How can one small protein cover a surface that is greasy in one place and charged in the next? This site on a Cupin 2 domain-containing protein from Gammaproteobacteria combines helices rich in nonpolar side chains with strands and loops bearing acids, bases and other polar groups. A binder must bury the former without stranding the latter.

The target sequence is: MDAGALARQRTQRLRASDLIFRYGGDEFIAACVRLLVMKPMHNLFDKVDIPTGGERVDTLLSHRNLVIERIVSGTDIQPKDYVQPQDEWVILLRGGADMDIAGKPATLVPGDPVFLPAGTPHRVERCEPGTLWLAVHLFPEKP

The starting design, a 64-residue minibinder with three helices, is: QTYDERLDEYFDASMINVEGMSPEAHKYIKEEAKKYAKENGLDDVEFQKLAYEAKRLYEQLKNQ

Predicted structure:
């Protein structure tokens, strides 16, 4: 008992692993499918309660290769590296953030857009709790 | 390249830099996503969106 025991000692890994194996992968995938369902929203600035940790993401539109989301940043955002296979255009609507985009620092204020072509590494260094984002994802179409 | 091989690539690309995901969990979730895709006739774009949501949900659970 070595690698497995060490992995189980990490609380977050153990909880994520437990949920996947307790629910089964089919239940996990079913939850993912439900997250793609559009939520009715009259105004992007409505119902912007600040989540505890992490972020809240609401799918505003899922159509063909396009997904549009509203993101509300929570408290205790930890810097994390991201890279993704889809293009993303995102705009900060309220709050503020510091990013590193392919090694270049950027400070974002309301109204500032960012374009993240597929495969562009980026990191959110700091994000004010309650920061509101509108994100547009464009997935590659099959040739 | 076959449909099955493309689904592997899409899922793997979506999961780049996902911290704390064991190889066993990665494979398990991938095979379940591919099974869903085949049973429901998902096209390439629909599967890429599903793989994105799988990454997002896994990361959400990691933060709890």
């Amino acid at each position: 008992m070595d690698a497995g025991a060490l992995a189980r000692q990490r609380t977050q890994r153990l909880r994520a692993s437990d949920l996947i194996f307790r629910y089964g992968g089919d239940e996990f995938i079913a939850a993912c499918v439900r997250l793609l369902v559009m939520k009715p929203m009259h105004n992007l600035f409505d119902k912007v309660d600040i989540p505890t940790g992490g972020e809240r993401v609401d799918t505003l539109l899922s159509h063909r290769n396009l997904v549009i989301e509203r993101i509300v940043s929570g408290t205790d955002i930890q810097p994390k590296d991201y890279v993704q296979p889809q293009d993303e255009w995102v705009i900060l609507l309220r709050g503020g953030a510091d990013m590193d985009i392919a090694g270049k620092p950027a400070t974002l204020v309301p109204g500032d857009p960012v374009f993240l072509p597929a495969g562009t590494p980026h990191r959110v260094e700091r994000c004010e709790p309650g920061t509101l984002w509108l994100a547009v994802h464009l997935f590659p179409e099959k040739p | 390249q076959t449909y099955d091989e493309r689904l592997d690539e899409y899922f793997d690309a979506s999961m780049i830099n996902v911290e704390g995901m064991s190889p066993e969990a990665h494979k398990y979730i991938k095979e379940e996503a591919k099974k869903y895709a085949k049973e429901n006739g998902l096209d390439d774009v629909e599967f890429q969106k599903l793989a994105y949501e799988a990454k997002r949900l896994y990361e959400q659970l990691k933060n709890q």

Every structure and binding outcome here comes from a prediction model, with nothing measured. Each mutant is made from, and compared with, the template, meaning the best design so far. Edits are always in the binder, and the residues they touch belong to the target.

What do Val45→Thr and Lys49→Glu do in helix 3? Val45 rests against target Asn65 and Glu141, while Lys49 lies along Leu36, Val67 and Phe139 and hydrogen-bonds to Ser62 and the Arg64 backbone. Predicted affinity decreases sharply, and no reliable pose emerges. Glutamate probably cannot replace lysine's reach and hydrogen-bond donation, though the threonine may contribute.

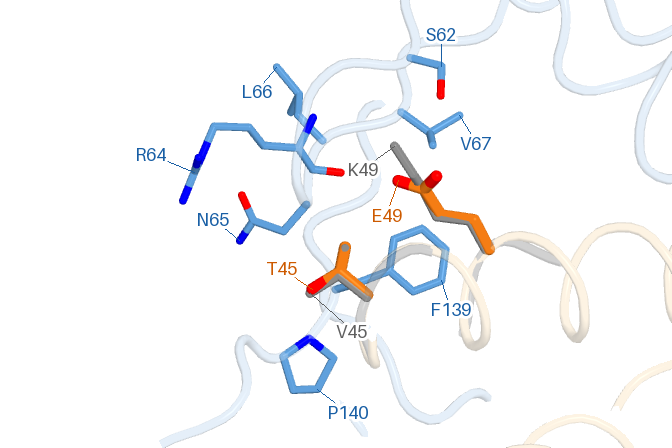
Lys49→Glu and Val45→Thr are overlaid on the template pose near target Ser62, Arg64 and Asn65, with old side chains gray, new ones orange and target residues blue. Only one of the repeated predictions is pictured each time, with dashes for its possible hydrogen bonds; the text follows the consensus of the predictions, so the two can differ.

How does the site respond to Asn17→Val and Leu57→Trp? Loop residue Asn17 only grazes target Lys80, Asp81 and Val83, whereas Leu57 in helix 3 sits against Phe28, Ala31, Cys32 and Leu35. Predicted affinity is essentially unchanged, so the template stays. Val17 remains peripheral and Trp57 keeps the same four partners, suggesting that this patch has room for a large ring.

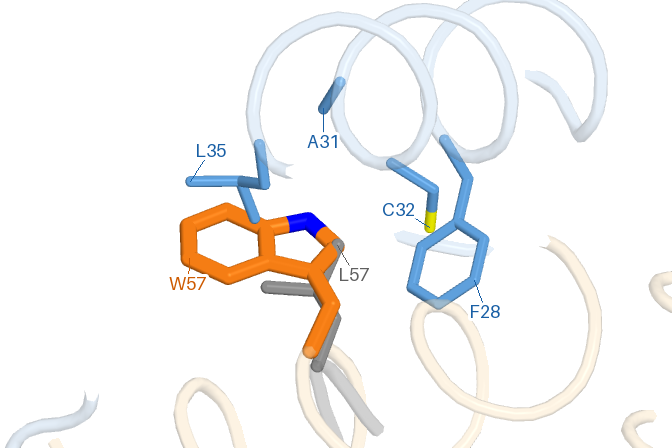
Leu57→Trp is shown with target Phe28, Ala31, Cys32 and Leu35.

What follows from Gly20→Ala and Glu32→Arg? Gly20, in a loop, has no lasting target contact. Glu32 in helix 2 touches target Gly25 and hydrogen-bonds to the Asp26 backbone. The modelled interaction gets much weaker, although Arg32 stays against Gly25 and forms a salt bridge with Asp26. The contacts do not explain this. Ala20 still touches nothing steadily, but losing glycine's flexibility might strain the loop.

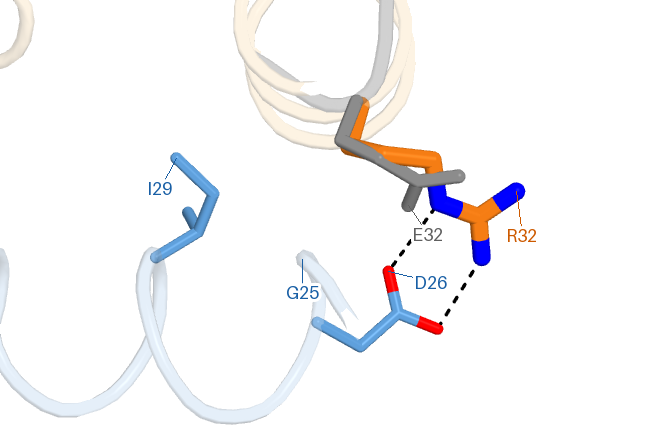
Edit Glu32→Arg appears beside target Gly25, Asp26 and Ile29.

How do Ile16→Thr and Glu59→Phe fare? Ile16 leans from its loop onto target Val83, and Glu59 in helix 3 pairs with Lys80. The modelled interaction holds about level, and neither edit is kept. Thr16 still meets Val83, Phe59 merely brushes Lys80 and Tyr82, and binder Arg6 picks up target Pro143. The lost salt bridge seems dispensable, perhaps because water competes for those charges.

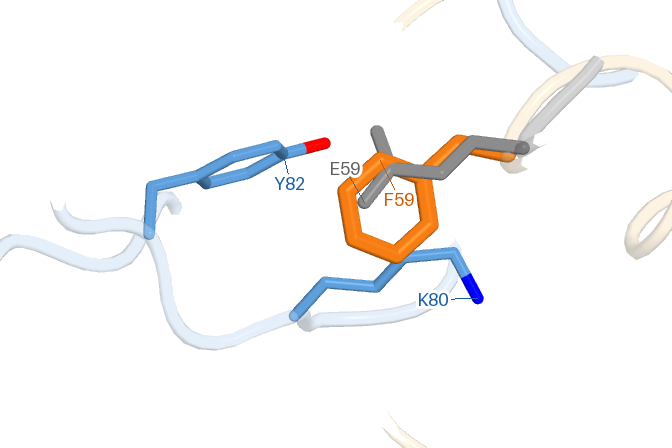
Glu59→Phe is drawn with target Lys80 and Tyr82.

What happens with Lys49→Gly and Arg56→Ser? Lys49 has its network around target Ser62, Arg64 and Phe139, while Arg56, further along helix 3, touches Val57 and makes a salt bridge with Glu69. The pair is predicted to diminish binding greatly, leaving the placement uncertain. Two long, charged side chains disappear together, and glycine may also loosen the helix.

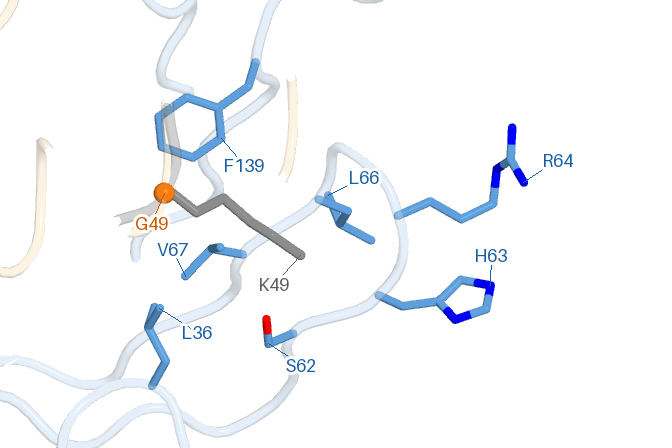
Lys49→Gly is overlaid on the template pose among target Leu36, Ser62, Arg64, Val67 and Phe139.

What about Tyr36→Ile, Arg56→Lys and Gln64→Asn? Tyr36 in helix 2 covers target Ile29 and Val33, Arg56 engages Val57 and Glu69, and Gln64 has no steady partner. Predicted affinity decreases. Lys56 retains the Glu69 salt bridge but loses Val57, and neither Ile36 nor Asn64 holds a contact. Binder residues 49, 50 and 53 each shed a packing partner too, so reduced nonpolar coverage is a likely cause.

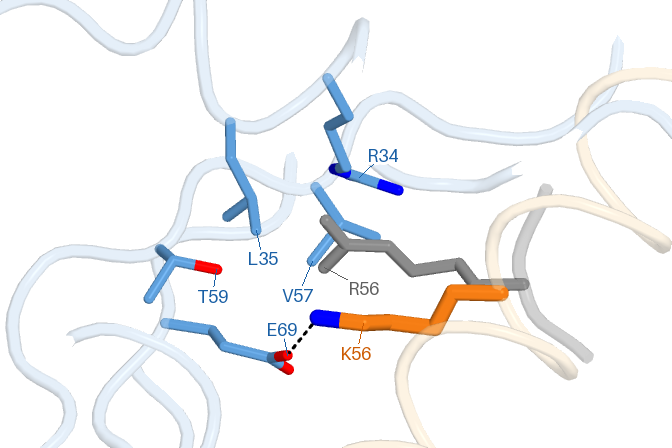
Arg56→Lys is shown near target Leu35, Val57, Thr59 and Glu69.

Where do Arg6→Val, Glu32→Met and Glu53→Lys lead? Arg6 in helix 1 lies near the like charge of target Lys142, and Glu32 meets Gly25 and Asp26. Glu53 in helix 3 rests on Cys32, Leu35 and Leu36, close to the equally negative Glu69. The modelled interaction gets stronger, and this mutant becomes the template. Val6 has no steady contact, and Met32 lies against Gly25, Asp26 and Ile29. Lys53 keeps the nonpolar partners while adding a hydrogen bond to Thr59 and a salt bridge with Glu69. Relief of two charge repulsions plausibly helps, but no single edit can be credited.

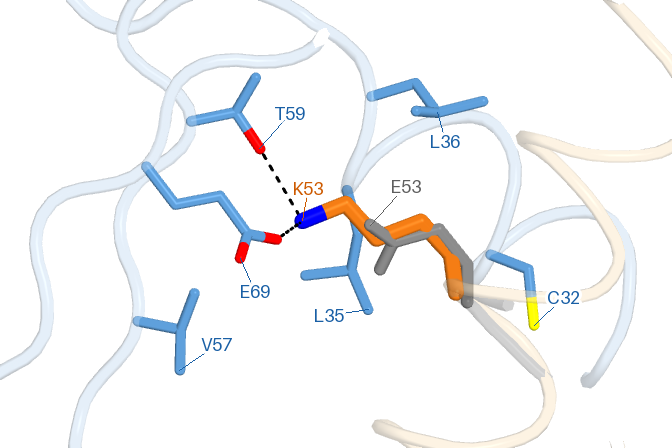
Glu53→Lys is drawn with target Cys32, Leu35, Leu36, Thr59 and Glu69.

What comes of Ala25→Leu and Lys53→Met? Ala25 in helix 2 scarcely reaches target Ile20 and Phe21, and Lys53 has the nonpolar and polar partners just described. Predicted affinity increases, and both edits pass into the template. Leu25 now fits against Ser17, Ile20 and Phe21. Met53 keeps Cys32, Leu35 and Leu36 but gives up both polar links. The gain may come from fuller packing at 25, from burying no charge at 53, or from both. The salt bridge at 53 appears unnecessary.

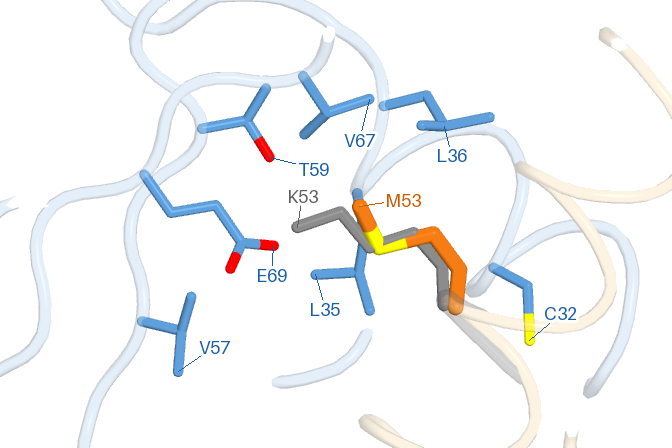
Lys53→Met appears among target Cys32, Leu35, Leu36, Thr59 and Glu69.

What is the effect of Leu25→Asn, Ala33→Phe and Ala54→Met? Leu25 covers target Ser17, Ile20 and Phe21, Ala33 in helix 2 skims Ile29, and Ala54 in helix 3 touches Phe28. The modelled interaction gets far weaker. The binder adopts a different pose, with Asn25 on target Pro113, Phe33 on Leu66 and Met54 on Val136. Losing a nonpolar contact while enlarging two small residues may spoil the original fit.

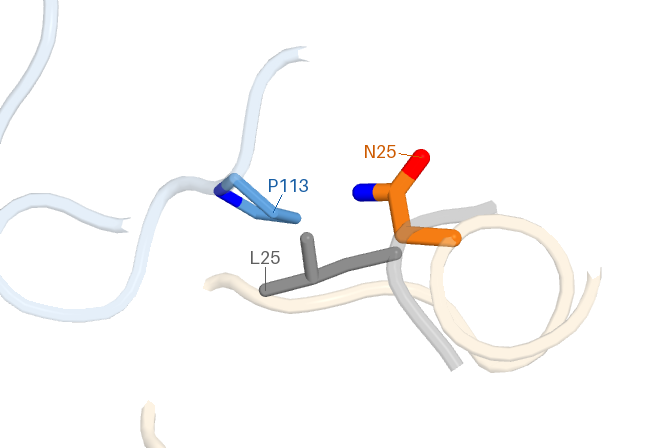
Leu25→Asn is shown in an overlay with target Pro113.

How do Tyr36→Lys and Leu50→Ser play out? Tyr36 spans target Ile29 and Val33, and Leu50 in helix 3 nestles against Ile29 and Cys32. Together they are predicted to diminish binding severely. Lys36 keeps only Ile29, Ser50 hardly reaches Cys32 and Leu36, and binder Asp44 parts from target Lys142. Polar replacements probably cover this greasy helix poorly.

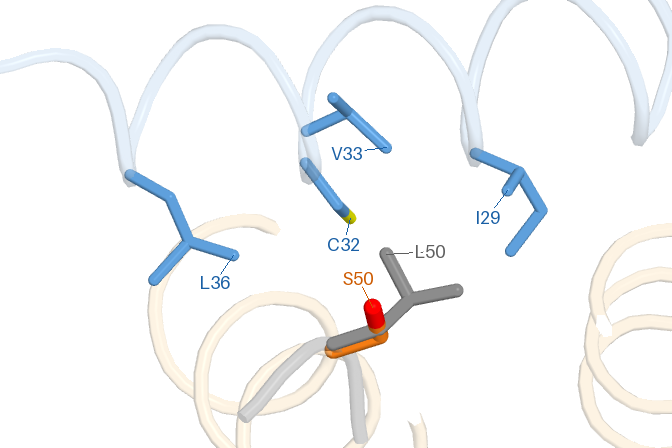
Leu50→Ser is drawn beside target Ile29, Cys32, Val33 and Leu36.

What does helix 3 do with Gln48→Glu, Leu50→Trp and Leu61→Tyr? Gln48 hydrogen-bonds to the backbone of target Pro140, Leu50 meets Ile29 and Cys32, and Leu61 touches Ala16, Ile20 and Phe28. Predicted affinity decreases steeply, with no dependable pose. Glutamate cannot donate a hydrogen bond to a backbone carbonyl, and the two rings may crowd spaces that suit leucine.

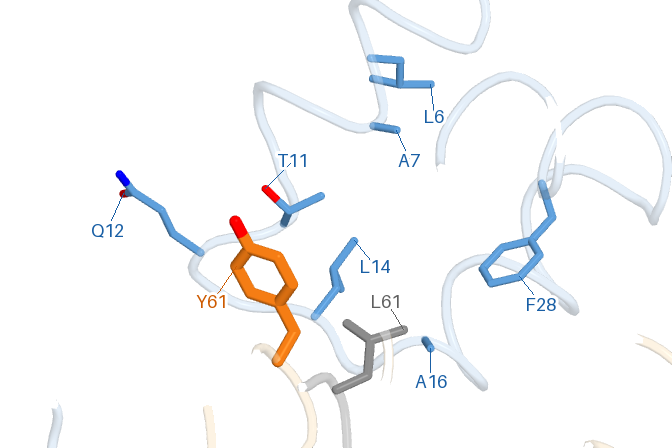
Leu61→Tyr is shown near target Leu14, Ala16 and Phe28.

What results from Val45→Glu, Tyr52→Val and Arg56→His? Val45 contacts target Asn65 and Glu141, and Arg56 contacts Val57 and Glu69. Between them in helix 3, Tyr52 lies against Glu69, His137 and Phe139, hydrogen-bonding to the first two. The modelled interaction gets much weaker, and the binder cannot be placed reliably. The edits probably remove both links to Glu69 while setting an acid beside Glu141.

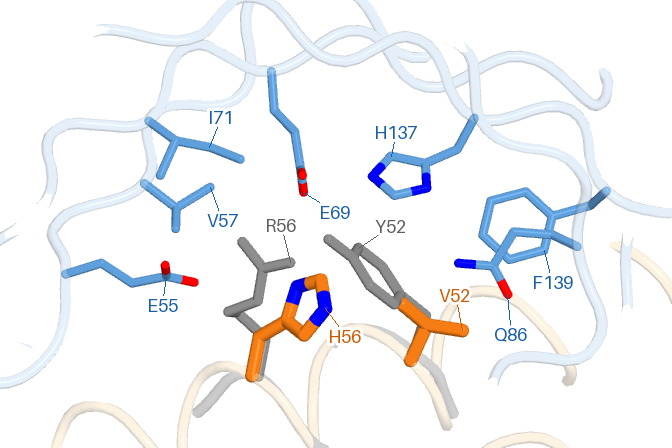
Tyr52→Val and Arg56→His are overlaid on the template pose near target Val57, Glu69, His137 and Phe139.

How about Ile16→Leu, Lys49→Gln and Met53→Phe? Ile16 touches target Val83, Lys49 bonds to Ser62 and Arg64 amid nonpolar neighbours, and Met53 covers Cys32, Leu35 and Leu36. Predicted affinity decreases greatly, and the pose is uncertain. A third replacement of Lys49 thus accompanies a large loss, suggesting that its length and charge matter. It never changes alone, however, and the rigid Phe53 could also interfere.

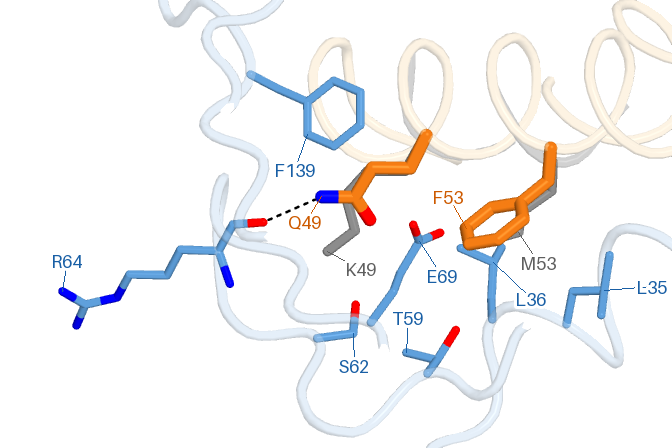
Lys49→Gln and Met53→Phe appear with target Leu35, Leu36, Ser62, Arg64 and Phe139.

What do Leu25→Pro, Ala33→Glu and Leu57→Glu bring? Leu25 sits on target Ser17, Ile20 and Phe21, Ala33 just brushes Ile29, and Leu57 fills the patch of Phe28, Ala31, Cys32 and Leu35. This set is predicted to diminish binding drastically, and no trustworthy pose results. Proline may disrupt helix 2, while both new acids would face nonpolar surface.

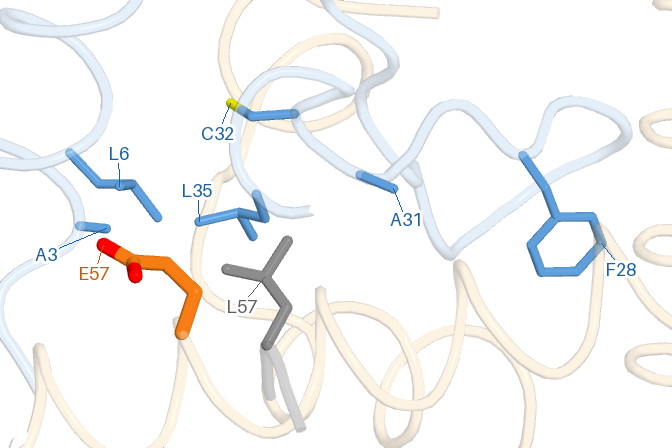
Leu57→Glu is drawn with target Phe28, Ala31, Cys32 and Leu35.

How does the interface take Leu25→Tyr and Leu50→Gln? The first leucine meets target Ser17, Ile20 and Phe21, and the second meets Ile29 and Cys32. The modelled interaction gets weaker. Tyr25 shifts to Leu19 and Ile20, and Gln50 to Val33. Binder Tyr58 and Leu61 gain target Leu19, but binder Tyr28 and Ile29 both lose target Ile20, and Tyr28 also loses Phe21. The changes in size and polarity seem to unsettle the neighbouring packing.

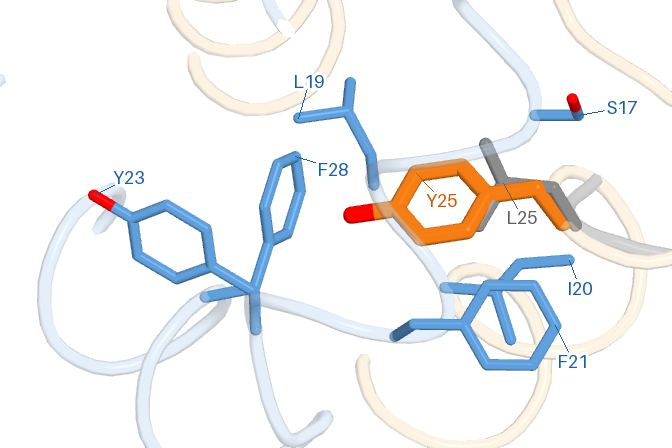
Leu25→Tyr is shown beside target Ser17, Leu19, Ile20 and Phe21.

What happens with Ala54→Arg and Lys55→Arg in helix 3? Ala54 touches target Phe28, while Lys55 only skirts Val83 and Gln84. Predicted affinity decreases sharply. Yet Arg54 still meets Phe28, and Arg55 gains Tyr82 and a hydrogen bond to Gln84, so the contacts alone offer no explanation. A bulky charged group may be costly to accommodate where alanine fits.

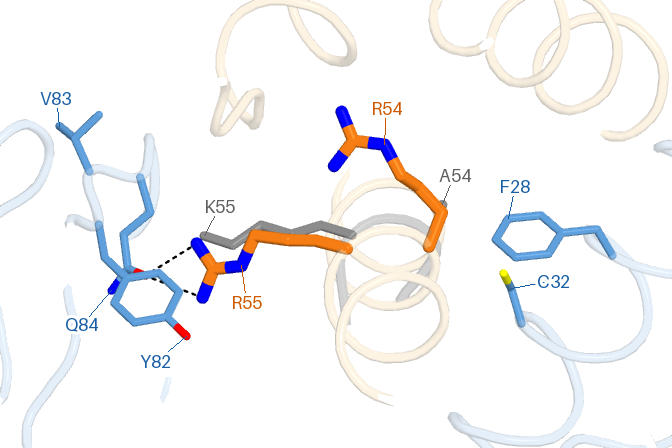
Ala54→Arg and Lys55→Arg appear with target Phe28, Cys32, Tyr82 and Gln84.

Where do Leu25→Arg, Ala54→Leu and Leu57→Phe take the design? Leu25 lies on target Ser17, Ile20 and Phe21, Ala54 on Phe28, and Leu57 on Phe28, Ala31, Cys32 and Leu35. The modelled interaction gets far weaker. Arg25 trades its packing for a hydrogen bond to the Tyr23 backbone, Leu54 adds Cys32, and Phe57 adds Tyr23. Elsewhere, binder Ala13, Ile16 and Tyr28 lose contacts, while Glu9 and Tyr10 gain some. Since tryptophan is tolerated at 57, the charge at 25 and the bulk at 54 are likelier causes.

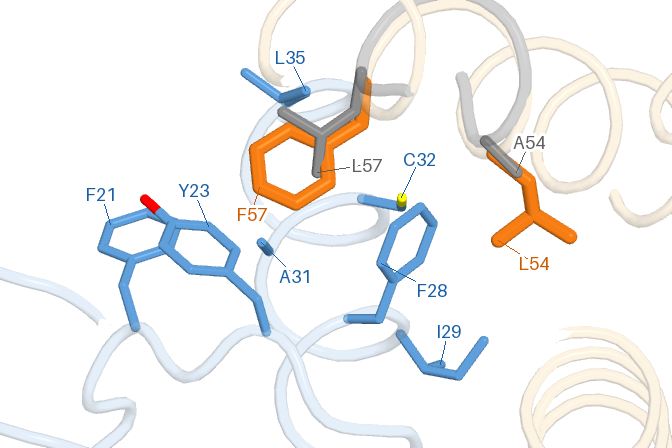
Leu57→Phe and Ala54→Leu are drawn among target Tyr23, Phe28, Ala31, Cys32 and Leu35.

The best design overall carries Arg6→Val, Ala25→Leu, Glu32→Met and Glu53→Met, the last by way of lysine. Its interface is confidently modelled, and its predicted affinity is far higher than that of the starting design.

Its sequence is: QTYDEVLDEYFDASMINVEGMSPELHKYIKEMAKKYAKENGLDDVEFQKLAYMAKRLYEQLKNQ

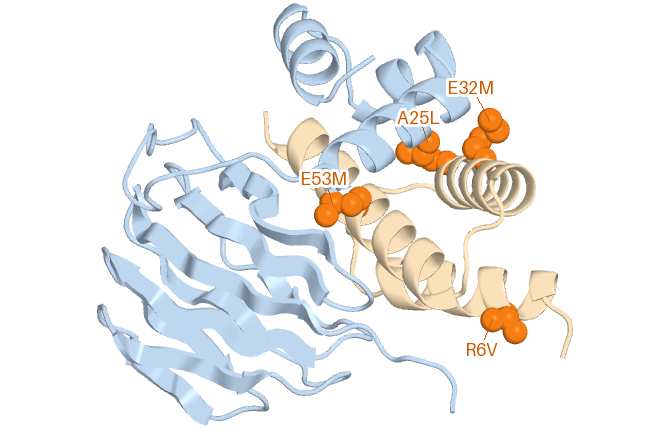
The final complex shows the target in pale blue, the binder in pale orange and side chains differing from the start as orange spheres.

The predictions favor broad nonpolar coverage of the target's helices, though the grouped edits leave individual contributions uncertain. Binder Leu25, Tyr28, Ile29 and Leu61 cover the region around target Ile20, Phe21 and Phe28. Binder Met32, Tyr36, Leu50, Met53 and Leu57 continue that coverage from target Gly25 to Leu36. Leucine suits positions 25 and 50, flexible methionine suits 53, and 57 accepts leucine or tryptophan. Position 54 appears to need a small side chain.

On the polar side, the predictions favor keeping binder Lys49 for target Ser62 and the Arg64 backbone, Tyr52 for Glu69 and His137, and Arg56 for Glu69 and Val57. Binder positions 16, 17 and 59 look more forgiving. Avoid like charges facing each other, polar groups in place of the interface leucines, proline within helix 2 and added bulk at 54. An extra salt bridge or hydrogen bond does not by itself raise predicted affinity, and the best design pairs these few polar anchors with close nonpolar packing.